The target is the IrrE N-terminal-like domain-containing protein from Drulisvirus.

Target sequence: MKAKHIKVTVPIYGTEMFITSEEEECTRLAKKHCGVRVGHEDYCANGMVVYANDTQIIWLPARASLRTIAHECTHIAMNMCHYKGMLIDTNNQEPFTYLMGYLVYEVERAHKRLNNDN

Starting nanobody, numbered sequentially along the chain: QVQLQESGGGLVQPGGSLRLSCAASGRPLINSDMGWFRQAPGKGREFVASIEGVSGRTDYTDSVKGRFTISRDNAKNTMYLQMNNLKPEDTATYYCARMVYLLKSGGRKELYHWGQGTQVTVSS

Modelled complex:
């Protein structure tokens, strides 16, 4: 029986990510962790991030491509910079690029586990 | 797991003052975008004031400018609304809210995590 979501806590930042491929689980997580309701119509998309503060809920359907994963990870990274008060600085790129590398690795790995437990 | 609890409402005469509090539990509110809304009987919930989490920039609906002040104490994990020179038309249930964002292709959607509400009644 496979997990309905995977939780990843981002090192140093402490951001909690909840990754799921199921619409019902994403709706449940948004209510539980953010106190909000996600409507059925919101899932007419290739992927989605729901966020508040130090919590991010990432919905990636089984069909999600690497392009979609990278897109959502970019949202996650920018949300983390916003929440932490960090500037994305084109003259000092490495903090953002290392964060992106970490996020893509962890989110893709989680997505594979959620959708391919062979 | 974040819960928002308002307090400080009550009955006050016109011209009086009240200070509302919104205490959060479960998680820090530091750097959250927050606000106050109010709802009079038979009407929709309307915006009163907001404070941006990172910048601290505030905004107010026109009818309360100069009379209401939103503020935040991160050490106490609490947001405040100082309401001065209260008028009968300020009578409402006041709600604190935390902004939650939904990002997808096609744009950003704003959602609200609402508190329980506190009653403010301005009457002679």
């Amino acid at each position: 029986m496979k997990a309905k979501h995977i939780k990843v806590t981002v090192p140093i930042y402490g951001t909690e990510m909840f990754i799921t491929s199921e619409e019902e689980e994403c709706t449940r997580l948004a209510k539980k962790h953010c106190g909000v309701r996600v409507g059925h119509e919101d899932y007419c998309a290739n992927g989605m991030v729901v966020y508040a503060n130090d919590t991010q809920i990432i919905w990636l359907p089984a069909r999600a491509s690497l392009r979609t994963i990278a897109h959502e990870c970019t949202h996650i990274a920018m949300n983390m910079c916003h929440y932490k008060g960090m500037l994305i600085d084109t003259n000092n790129q490495e903090p953002f690029t290392y964060l992106m590398g970490y996020l893509v690795y962890e989110v893709e790995r989680a997505h594979k586990r959620l959708n391919n437990d062979n | 797991q974040v819960q928002l609890q308002e307090s400080g409402g009550g009955l006050v005469q016109p011209g009086g003052s009240l200070r509302l509090s919104c205490a959060a539990s479960g998680r820090p509110l530091i750097n959250s975008d927050m606000g106050w809304f109010r709802q009079a009987p038979g009407k929709g919930r309307e915006f009163v004031a907001s404070i941006e989490g990172v910048s601290g920039r505030t905004d107010y609906t026109d009818s309360v400018k100069g009379r209401f002040t939103i503020s935040r104490d991160n050490a106490k994990n609490t947001m405040y609304l100082q309401m001065n020179n209260l008028k009968p038309e300020d009578t409402a249930t006041y709600y604190c809210a935390r902004m939650v964002y939904l990002l997808k292709s096609g744009g950003r959607k704003e959602l609200y995590h609402w508190g329980q509400g506190t009653q403010v009644t301005v009457s002679s």

All structures and outcomes here are predicted rather than measured, and real binding may differ.

## Trial 1: positions 32, 100 and 101

What would you expect from changing the binder's serine 32 to arginine, valine 100 to isoleucine and tyrosine 101 to serine? In the starting design, our first reference, Ser32 hydrogen-bonds to target Asn53, and Val100 rests against target Cys34, Val36 and Ala52. Tyr101 lies against target Tyr51, their backbones hydrogen-bonded.

Expect much weaker binding. The variant cannot be placed reliably on the target. Losing the tyrosine ring may remove useful packing, though any of the mutations could be responsible. None is kept.

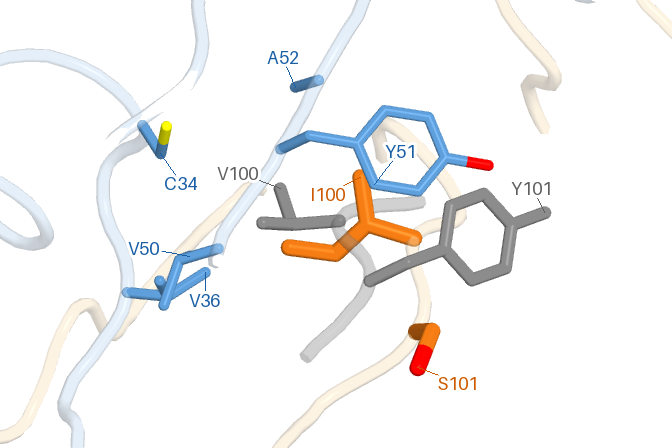
Valine 100 to isoleucine and tyrosine 101 to serine on the reference pose, with old side chains gray, new ones orange, and target residues including Val36 and Tyr51 blue. The close-ups each come from a single predicted structure, whose polar contacts are dashed; the text counts only contacts that most of the models share.

## Trial 2: positions 27, 101 and 102

Does changing arginine 27 to lysine, tyrosine 101 to serine and leucine 102 to phenylalanine weaken or strengthen the association? Binder Arg27 forms salt bridges with target Glu16 and Asp54, Tyr101 pairs with target Tyr51, and Leu102 nestles among target Val38, Asp42, Met48 and Val50.

It is predicted to weaken greatly, and the reference stands. No convincing complex emerges. Ser101 is again a suspect, and phenylalanine may be too bulky for the leucine's site.

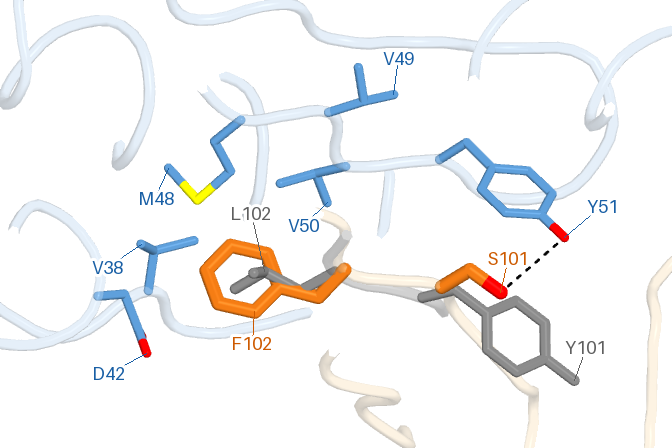
Leucine 102 to phenylalanine and tyrosine 101 to serine, near target Val38, Met48 and Tyr51.

## Trial 3: positions 30, 103, 104 and 112

This trial changes isoleucine 30 to valine, leucine 103 to isoleucine, lysine 104 to arginine and tyrosine 112 to histidine. Binder Ile30 grazes target Asn53 and Tyr83, and Tyr112 grazes target Gly35 and Val36. Leu103 bonds backbone to backbone with target Val49 and leans on target Tyr51 and His75. Lys104 forms a salt bridge with target Asp42 and lies along target Ala45 and Met48. What verdict describes the consequence?

Improvement, the prediction says, and this becomes the reference. Ile103 retains the Val49 bond and His75 contact, Arg104 keeps the lysine's partners, and binder Lys109 gains a salt bridge to target Glu41. Better pairing with this acidic patch may explain the gain, but no single mutation can be credited.

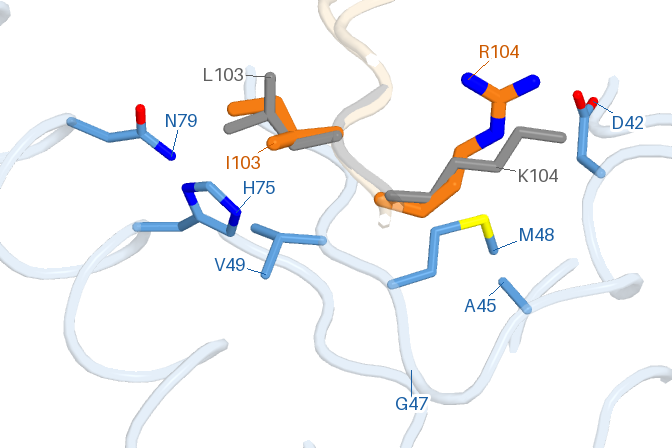
Leucine 103 to isoleucine and lysine 104 to arginine, near target Asp42, Met48, Val49 and His75.

## Trial 4: positions 100, 101 and 102

Would the binder lose its grip on changing valine 100 to leucine, tyrosine 101 to lysine and leucine 102 to arginine? This stretch of CDR3, the third binding loop, covers a largely nonpolar target surface that includes Val36, Tyr51 and Met48.

Yes, its predicted grip loosens sharply, and the mutations are dropped. The model finds no dependable arrangement, plausibly because burying positive charges against nonpolar groups strips them of water with little in return.

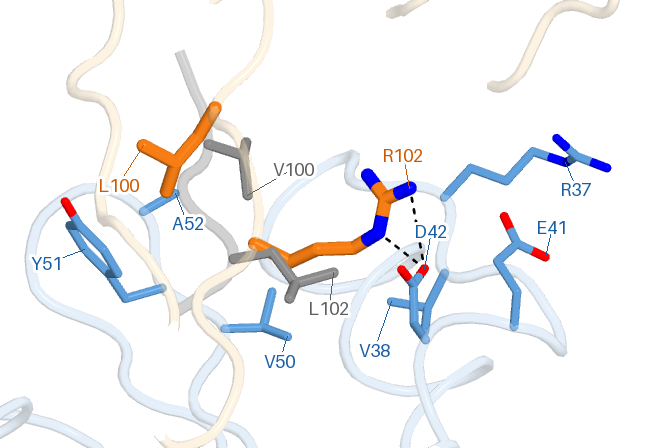
Leucine 102 to arginine and valine 100 to leucine, near target Val38, Asp42, Val50 and Ala52.

## Trial 5: positions 98, 102, 103 and 105

What would you expect from arginine 98 to lysine, leucine 102 to arginine, isoleucine 103 to leucine and serine 105 to arginine? Binder Arg98 hydrogen-bonds to target Asn53, Leu102 occupies the patch around target Met48, Ile103 meets target Val49 and His75, and Ser105 brushes target Ala45.

Expect far weaker binding, so the reference stays. The new contacts are uncertain, but Arg102 is a likely culprit: it also appears in the previous trial, whereas Leu103 is accommodated in the starting design.

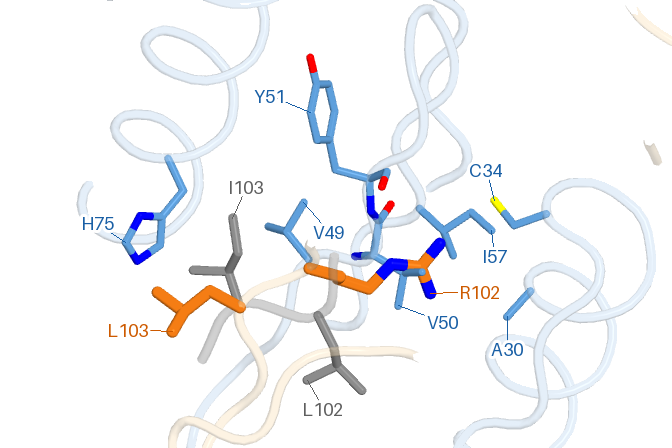
Isoleucine 103 to leucine and leucine 102 to arginine, overlaid on the reference pose near target Val49, Val50 and His75.

## Trial 6: positions 28, 102 and 111

Do proline 28 to arginine, leucine 102 to aspartate and leucine 111 to isoleucine strengthen or weaken the association? Binder Pro28 skims target Asn53, Leu102 contacts target Val38, Asp42, Met48 and Val50, and Leu111 rests on target Val36.

They weaken it severely in the prediction and are discarded. No trustworthy structure results. Aspartate would bring a negative charge into a greasy site beside target Asp42, which probably repels it.

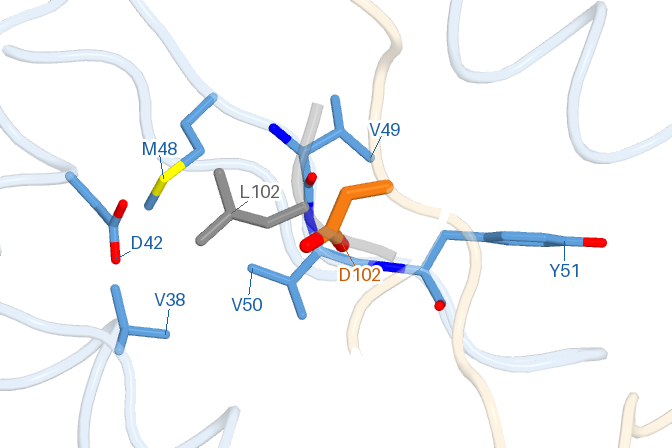
Leucine 102 to aspartate, overlaid on the reference pose near target Val38, Asp42 and Met48.

## Trial 7: positions 27, 33 and 103

Here the mutations are arginine 27 to tyrosine, aspartate 33 to glutamate and isoleucine 103 to alanine. In the reference, Arg27 hydrogen-bonds to target Thr55, Asp33 just reaches target His82, and Ile103 engages target Val49 and His75. Which word sums up the effect?

Decline, and a large predicted one, so the reference holds. Tyr27 finds no lasting partner, Glu33 makes a backbone hydrogen bond with target Asn53, and Ala103 keeps the isoleucine's partners. Binder Asn31 and His113 gain hydrogen bonds to target Tyr83 and Gly35 respectively, but Leu102 loses target Val38. Added hydrogen bonds may not make up for thinner packing.

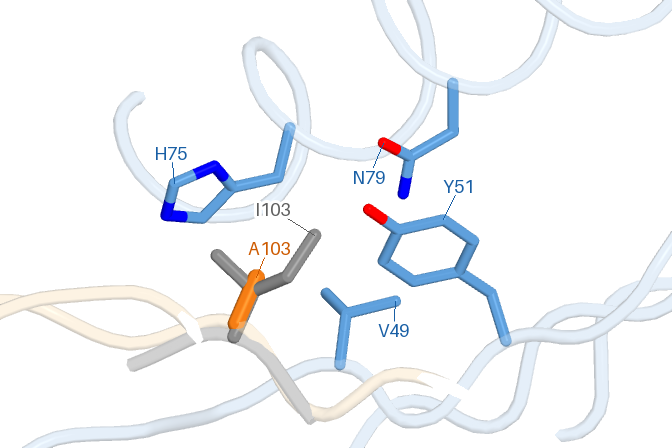
Isoleucine 103 to alanine, near target Val49, Tyr51 and His75.

## Trial 8: positions 103, 109 and 111

Would isoleucine 103 to arginine, lysine 109 to asparagine and leucine 111 to isoleucine cost the binder its grip? Ile103 sits against target His75, Lys109 forms salt bridges with target Glu41 and Asp42, and Leu111 covers target Val36.

Yes, the modelled grip is much looser, and nothing carries forward. The binder's placement is unresolved. Neutral asparagine cannot form salt bridges, and arginine may fit poorly at 103, so either could contribute.

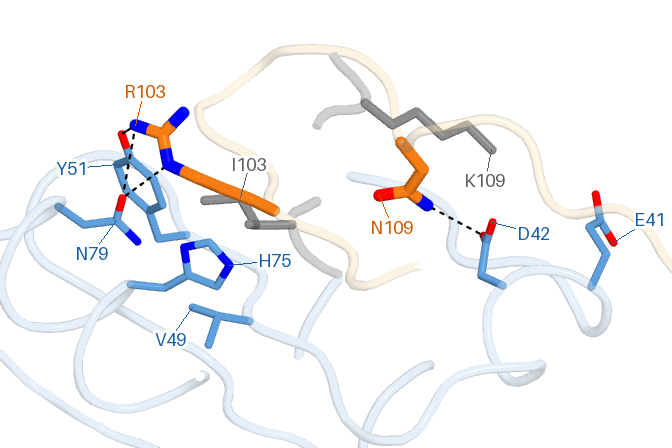
Isoleucine 103 to arginine and lysine 109 to asparagine, near target Glu41, Asp42 and His75.

## Trial 9: positions 98, 100 and 101

What should follow from arginine 98 to proline, valine 100 to glutamate and tyrosine 101 to tryptophan? Binder Arg98 bonds to target Asn53, Val100 tucks against target Cys34, Val36 and Ala52, and Tyr101 pairs with target Tyr51.

Expect a steep fall in binding, leaving the reference unchanged. Without a credible complex, we can only infer that proline may distort the loop, or that glutamate is ill suited to valine's nonpolar surroundings.

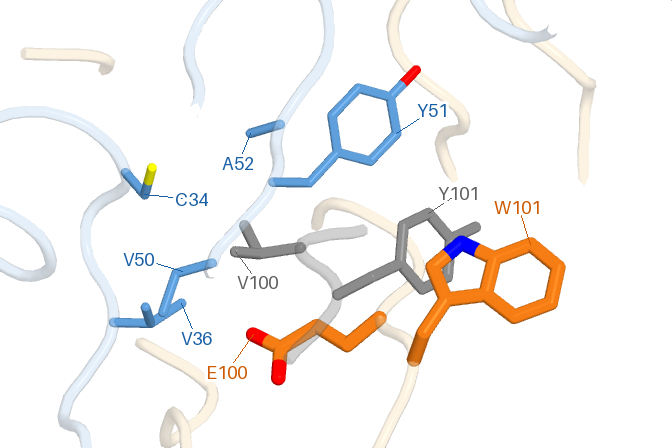
Tyrosine 101 to tryptophan and valine 100 to glutamate, overlaid on the reference pose near target Cys34, Val36 and Tyr51.

## Trial 10: positions 31, 32 and 104

Is the association stronger or weaker after asparagine 31 to lysine, serine 32 to leucine and arginine 104 to valine? Binder Asn31 leans on target Tyr83, Ser32 lightly meets target Asn53, and Arg104 pairs with target Asp42 while lying along target Ala45 and Met48.

It is predicted to be far weaker, and the variant is set aside. Its contacts cannot be read reliably. Valine lacks arginine's charge and reach, a plausible cause, although the other mutations may also matter.

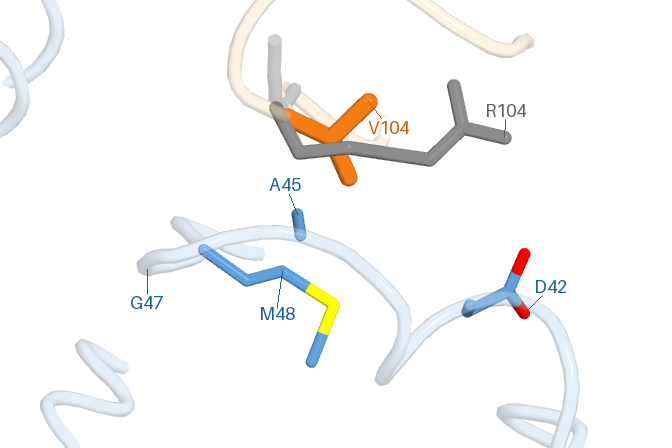
Arginine 104 to valine, near target Asp42, Ala45 and Met48.

## Trial 11: positions 30, 54, 105 and 111

Take valine 30 to tyrosine, valine 54 to alanine, serine 105 to valine and leucine 111 to valine. Binder Val30 and Ser105 make glancing contact with target Asn53 and Ala45 respectively, while Val54 presses on target Tyr83 and Leu111 on target Val36. What happens?

Decline, by a wide computed margin, so the reference remains. No clear binding mode appears. Shortening the side chains at 54 and 111 may remove supporting nonpolar contact.

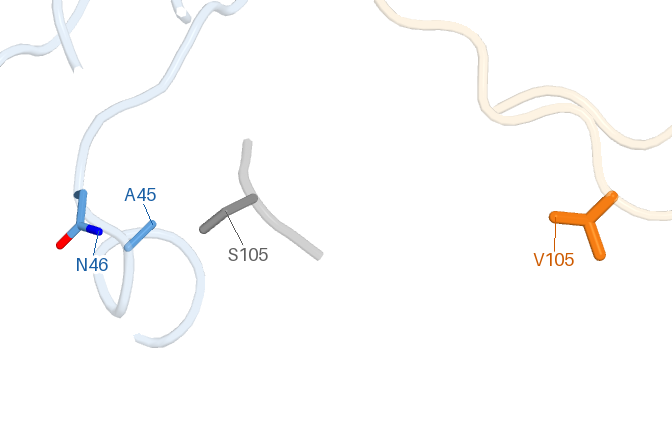
Serine 105 to valine, overlaid on the reference pose near target Ala45 and Asn46.

## Trial 12: positions 30, 98, 101 and 102

Would the grip slip with valine 30 to threonine, arginine 98 to leucine, tyrosine 101 to leucine and leucine 102 to isoleucine? Binder Val30 grazes target Asn53 and Arg98 bonds to it. Tyr101 pairs with target Tyr51, and Leu102 contacts target Val38, Asp42, Met48 and Val50.

Yes, it is predicted to loosen, and the reference is retained. Thr30 has no stable contact, Leu98 rests against target Asn53, Leu101 preserves the tyrosine's interactions, and binder His113 gains a bond to target Gly35. Ile102 keeps only target Val38 and Met48, suggesting that side-chain shape matters here as well as greasiness.

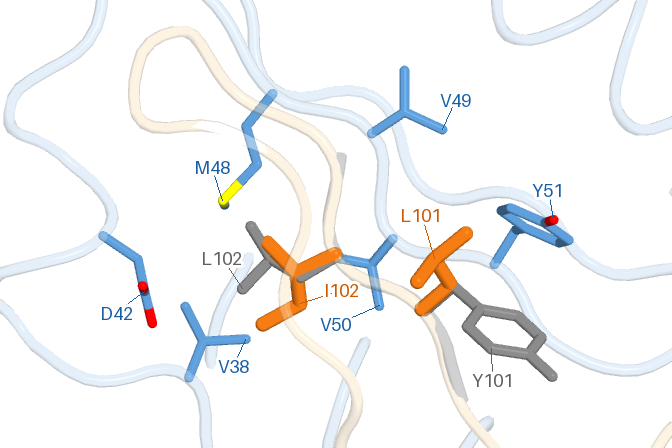
Leucine 102 to isoleucine and tyrosine 101 to leucine, near target Val38, Met48, Val50 and Tyr51.

## Trial 13: positions 30, 98 and 103

What would you expect from valine 30 to leucine, arginine 98 to isoleucine and isoleucine 103 to valine? Binder Val30 brushes target Asn53, Arg98 hydrogen-bonds to it, and Ile103 meets target Val49 and His75.

Expect stronger binding, which makes this the new reference. Val103 keeps the backbone bond and fits against target Val49, Tyr51 and His75. Leu30 makes a backbone hydrogen bond with target Asn53, and binder Asp33 gains a bond to target His82. Ile98 has no persistent partner, so the arginine's bond seems dispensable here, perhaps offset by these gains.

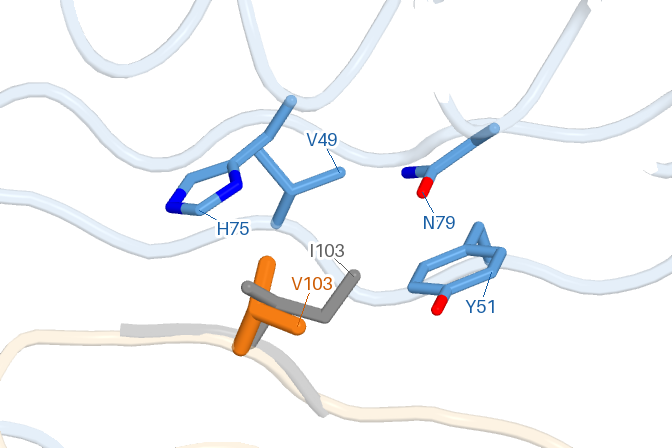
Isoleucine 103 to valine, near target Val49, Tyr51 and His75.

## Trial 14: positions 31, 100 and 111

Do asparagine 31 to aspartate, valine 100 to tyrosine and leucine 111 to methionine weaken or strengthen the association? Binder Asn31 now only skims target Asn53 and Tyr83, Val100 sits among target Cys34, Val36 and Ala52, and Leu111 also touches target Val36.

They weaken it greatly in the model and are not kept. The complex is too uncertain to inspect, but a tyrosine ring may well overfill the valine's space.

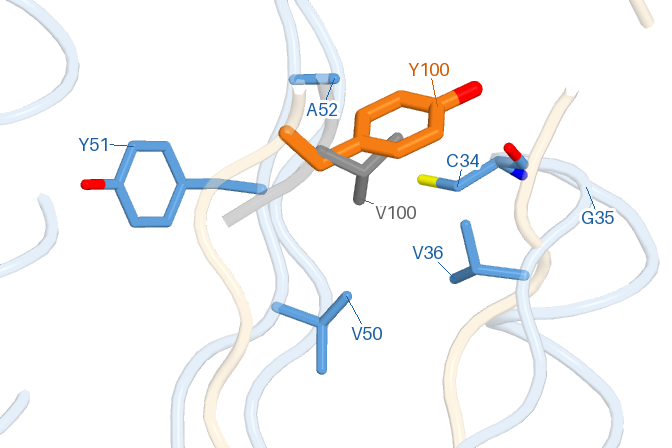
Valine 100 to tyrosine, overlaid on the reference pose near target Cys34, Val36 and Ala52.

## Trial 15: positions 30, 31 and 54

Consider leucine 30 to serine, asparagine 31 to glycine and valine 54 to glutamine. Binder Leu30 has a backbone hydrogen bond with target Asn53, Asn31 grazes target Asn53 and Tyr83, and Val54 rests on target Tyr83. Which verdict fits the result?

Improvement, as computed, and the mutations are kept. Ser30 preserves the backbone bond and Gly31 the light contacts. Gln54 extends across target Tyr83, Lys84 and Gly85. Its longer reach may explain the gain, though it is not tested alone.

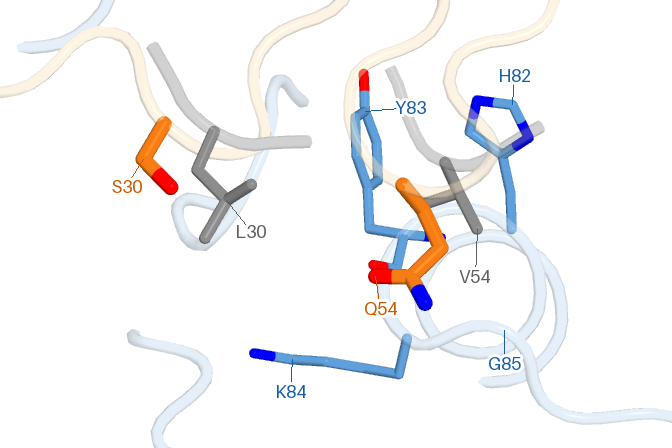
Valine 54 to glutamine and leucine 30 to serine, with target Tyr83, Lys84 and Gly85.

## What the predictions favor

The best design combines trials 3, 13 and 15 and is predicted to bind far better than the start, differing from it by Ser30, Gly31, Gln54, Ile98, Val103, Arg104 and His112.

Its sequence: QVQLQESGGGLVQPGGSLRLSCAASGRPLSGSDMGWFRQAPGKGREFVASIEGQSGRTDYTDSVKGRFTISRDNAKNTMYLQMNNLKPEDTATYYCAIMVYLVRSGGRKELHHWGQGTQVTVSS

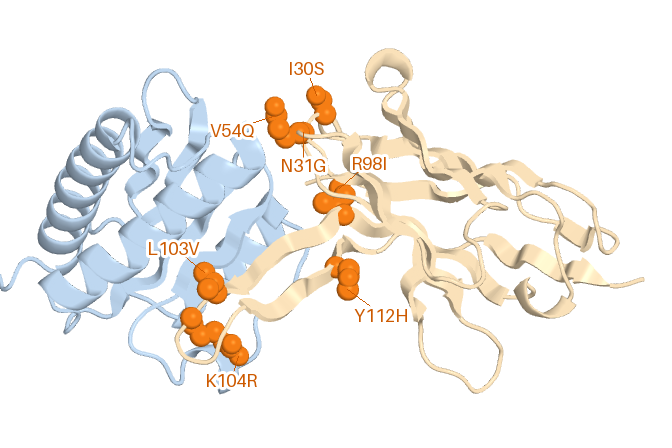
The whole final complex, with the target pale blue, the binder pale orange and side chains that differ from the start as orange spheres.

Because mutations always come in groups, preferences at single positions are inferences. CDR3 carries most of the interface, with binder residues 101 and 103 bonded to the backbones of target Tyr51 and Val49. The predictions favor compact valine at 100, tyrosine at 101, leucine at 102 and a branched nonpolar residue such as valine at 103. Binder Leu111 and His113 add contact with target Val36 and Gly35.

Around that core, they favor long, positive side chains at 104 and 109, facing the target's acidic Glu41 and Asp42 patch. Binder Ser30 and Ser32 supply hydrogen bonds with target Asn53, Asp33 bonds to target His82, and Gln54 covers the area around target Tyr83. Positions 30, 31 and 98 accept some variety.

The designs that fare worse suggest avoiding charge or extra bulk at 100 and 102, serine at 101, alanine or arginine at 103, and loss of the positive charge at 104 or 109.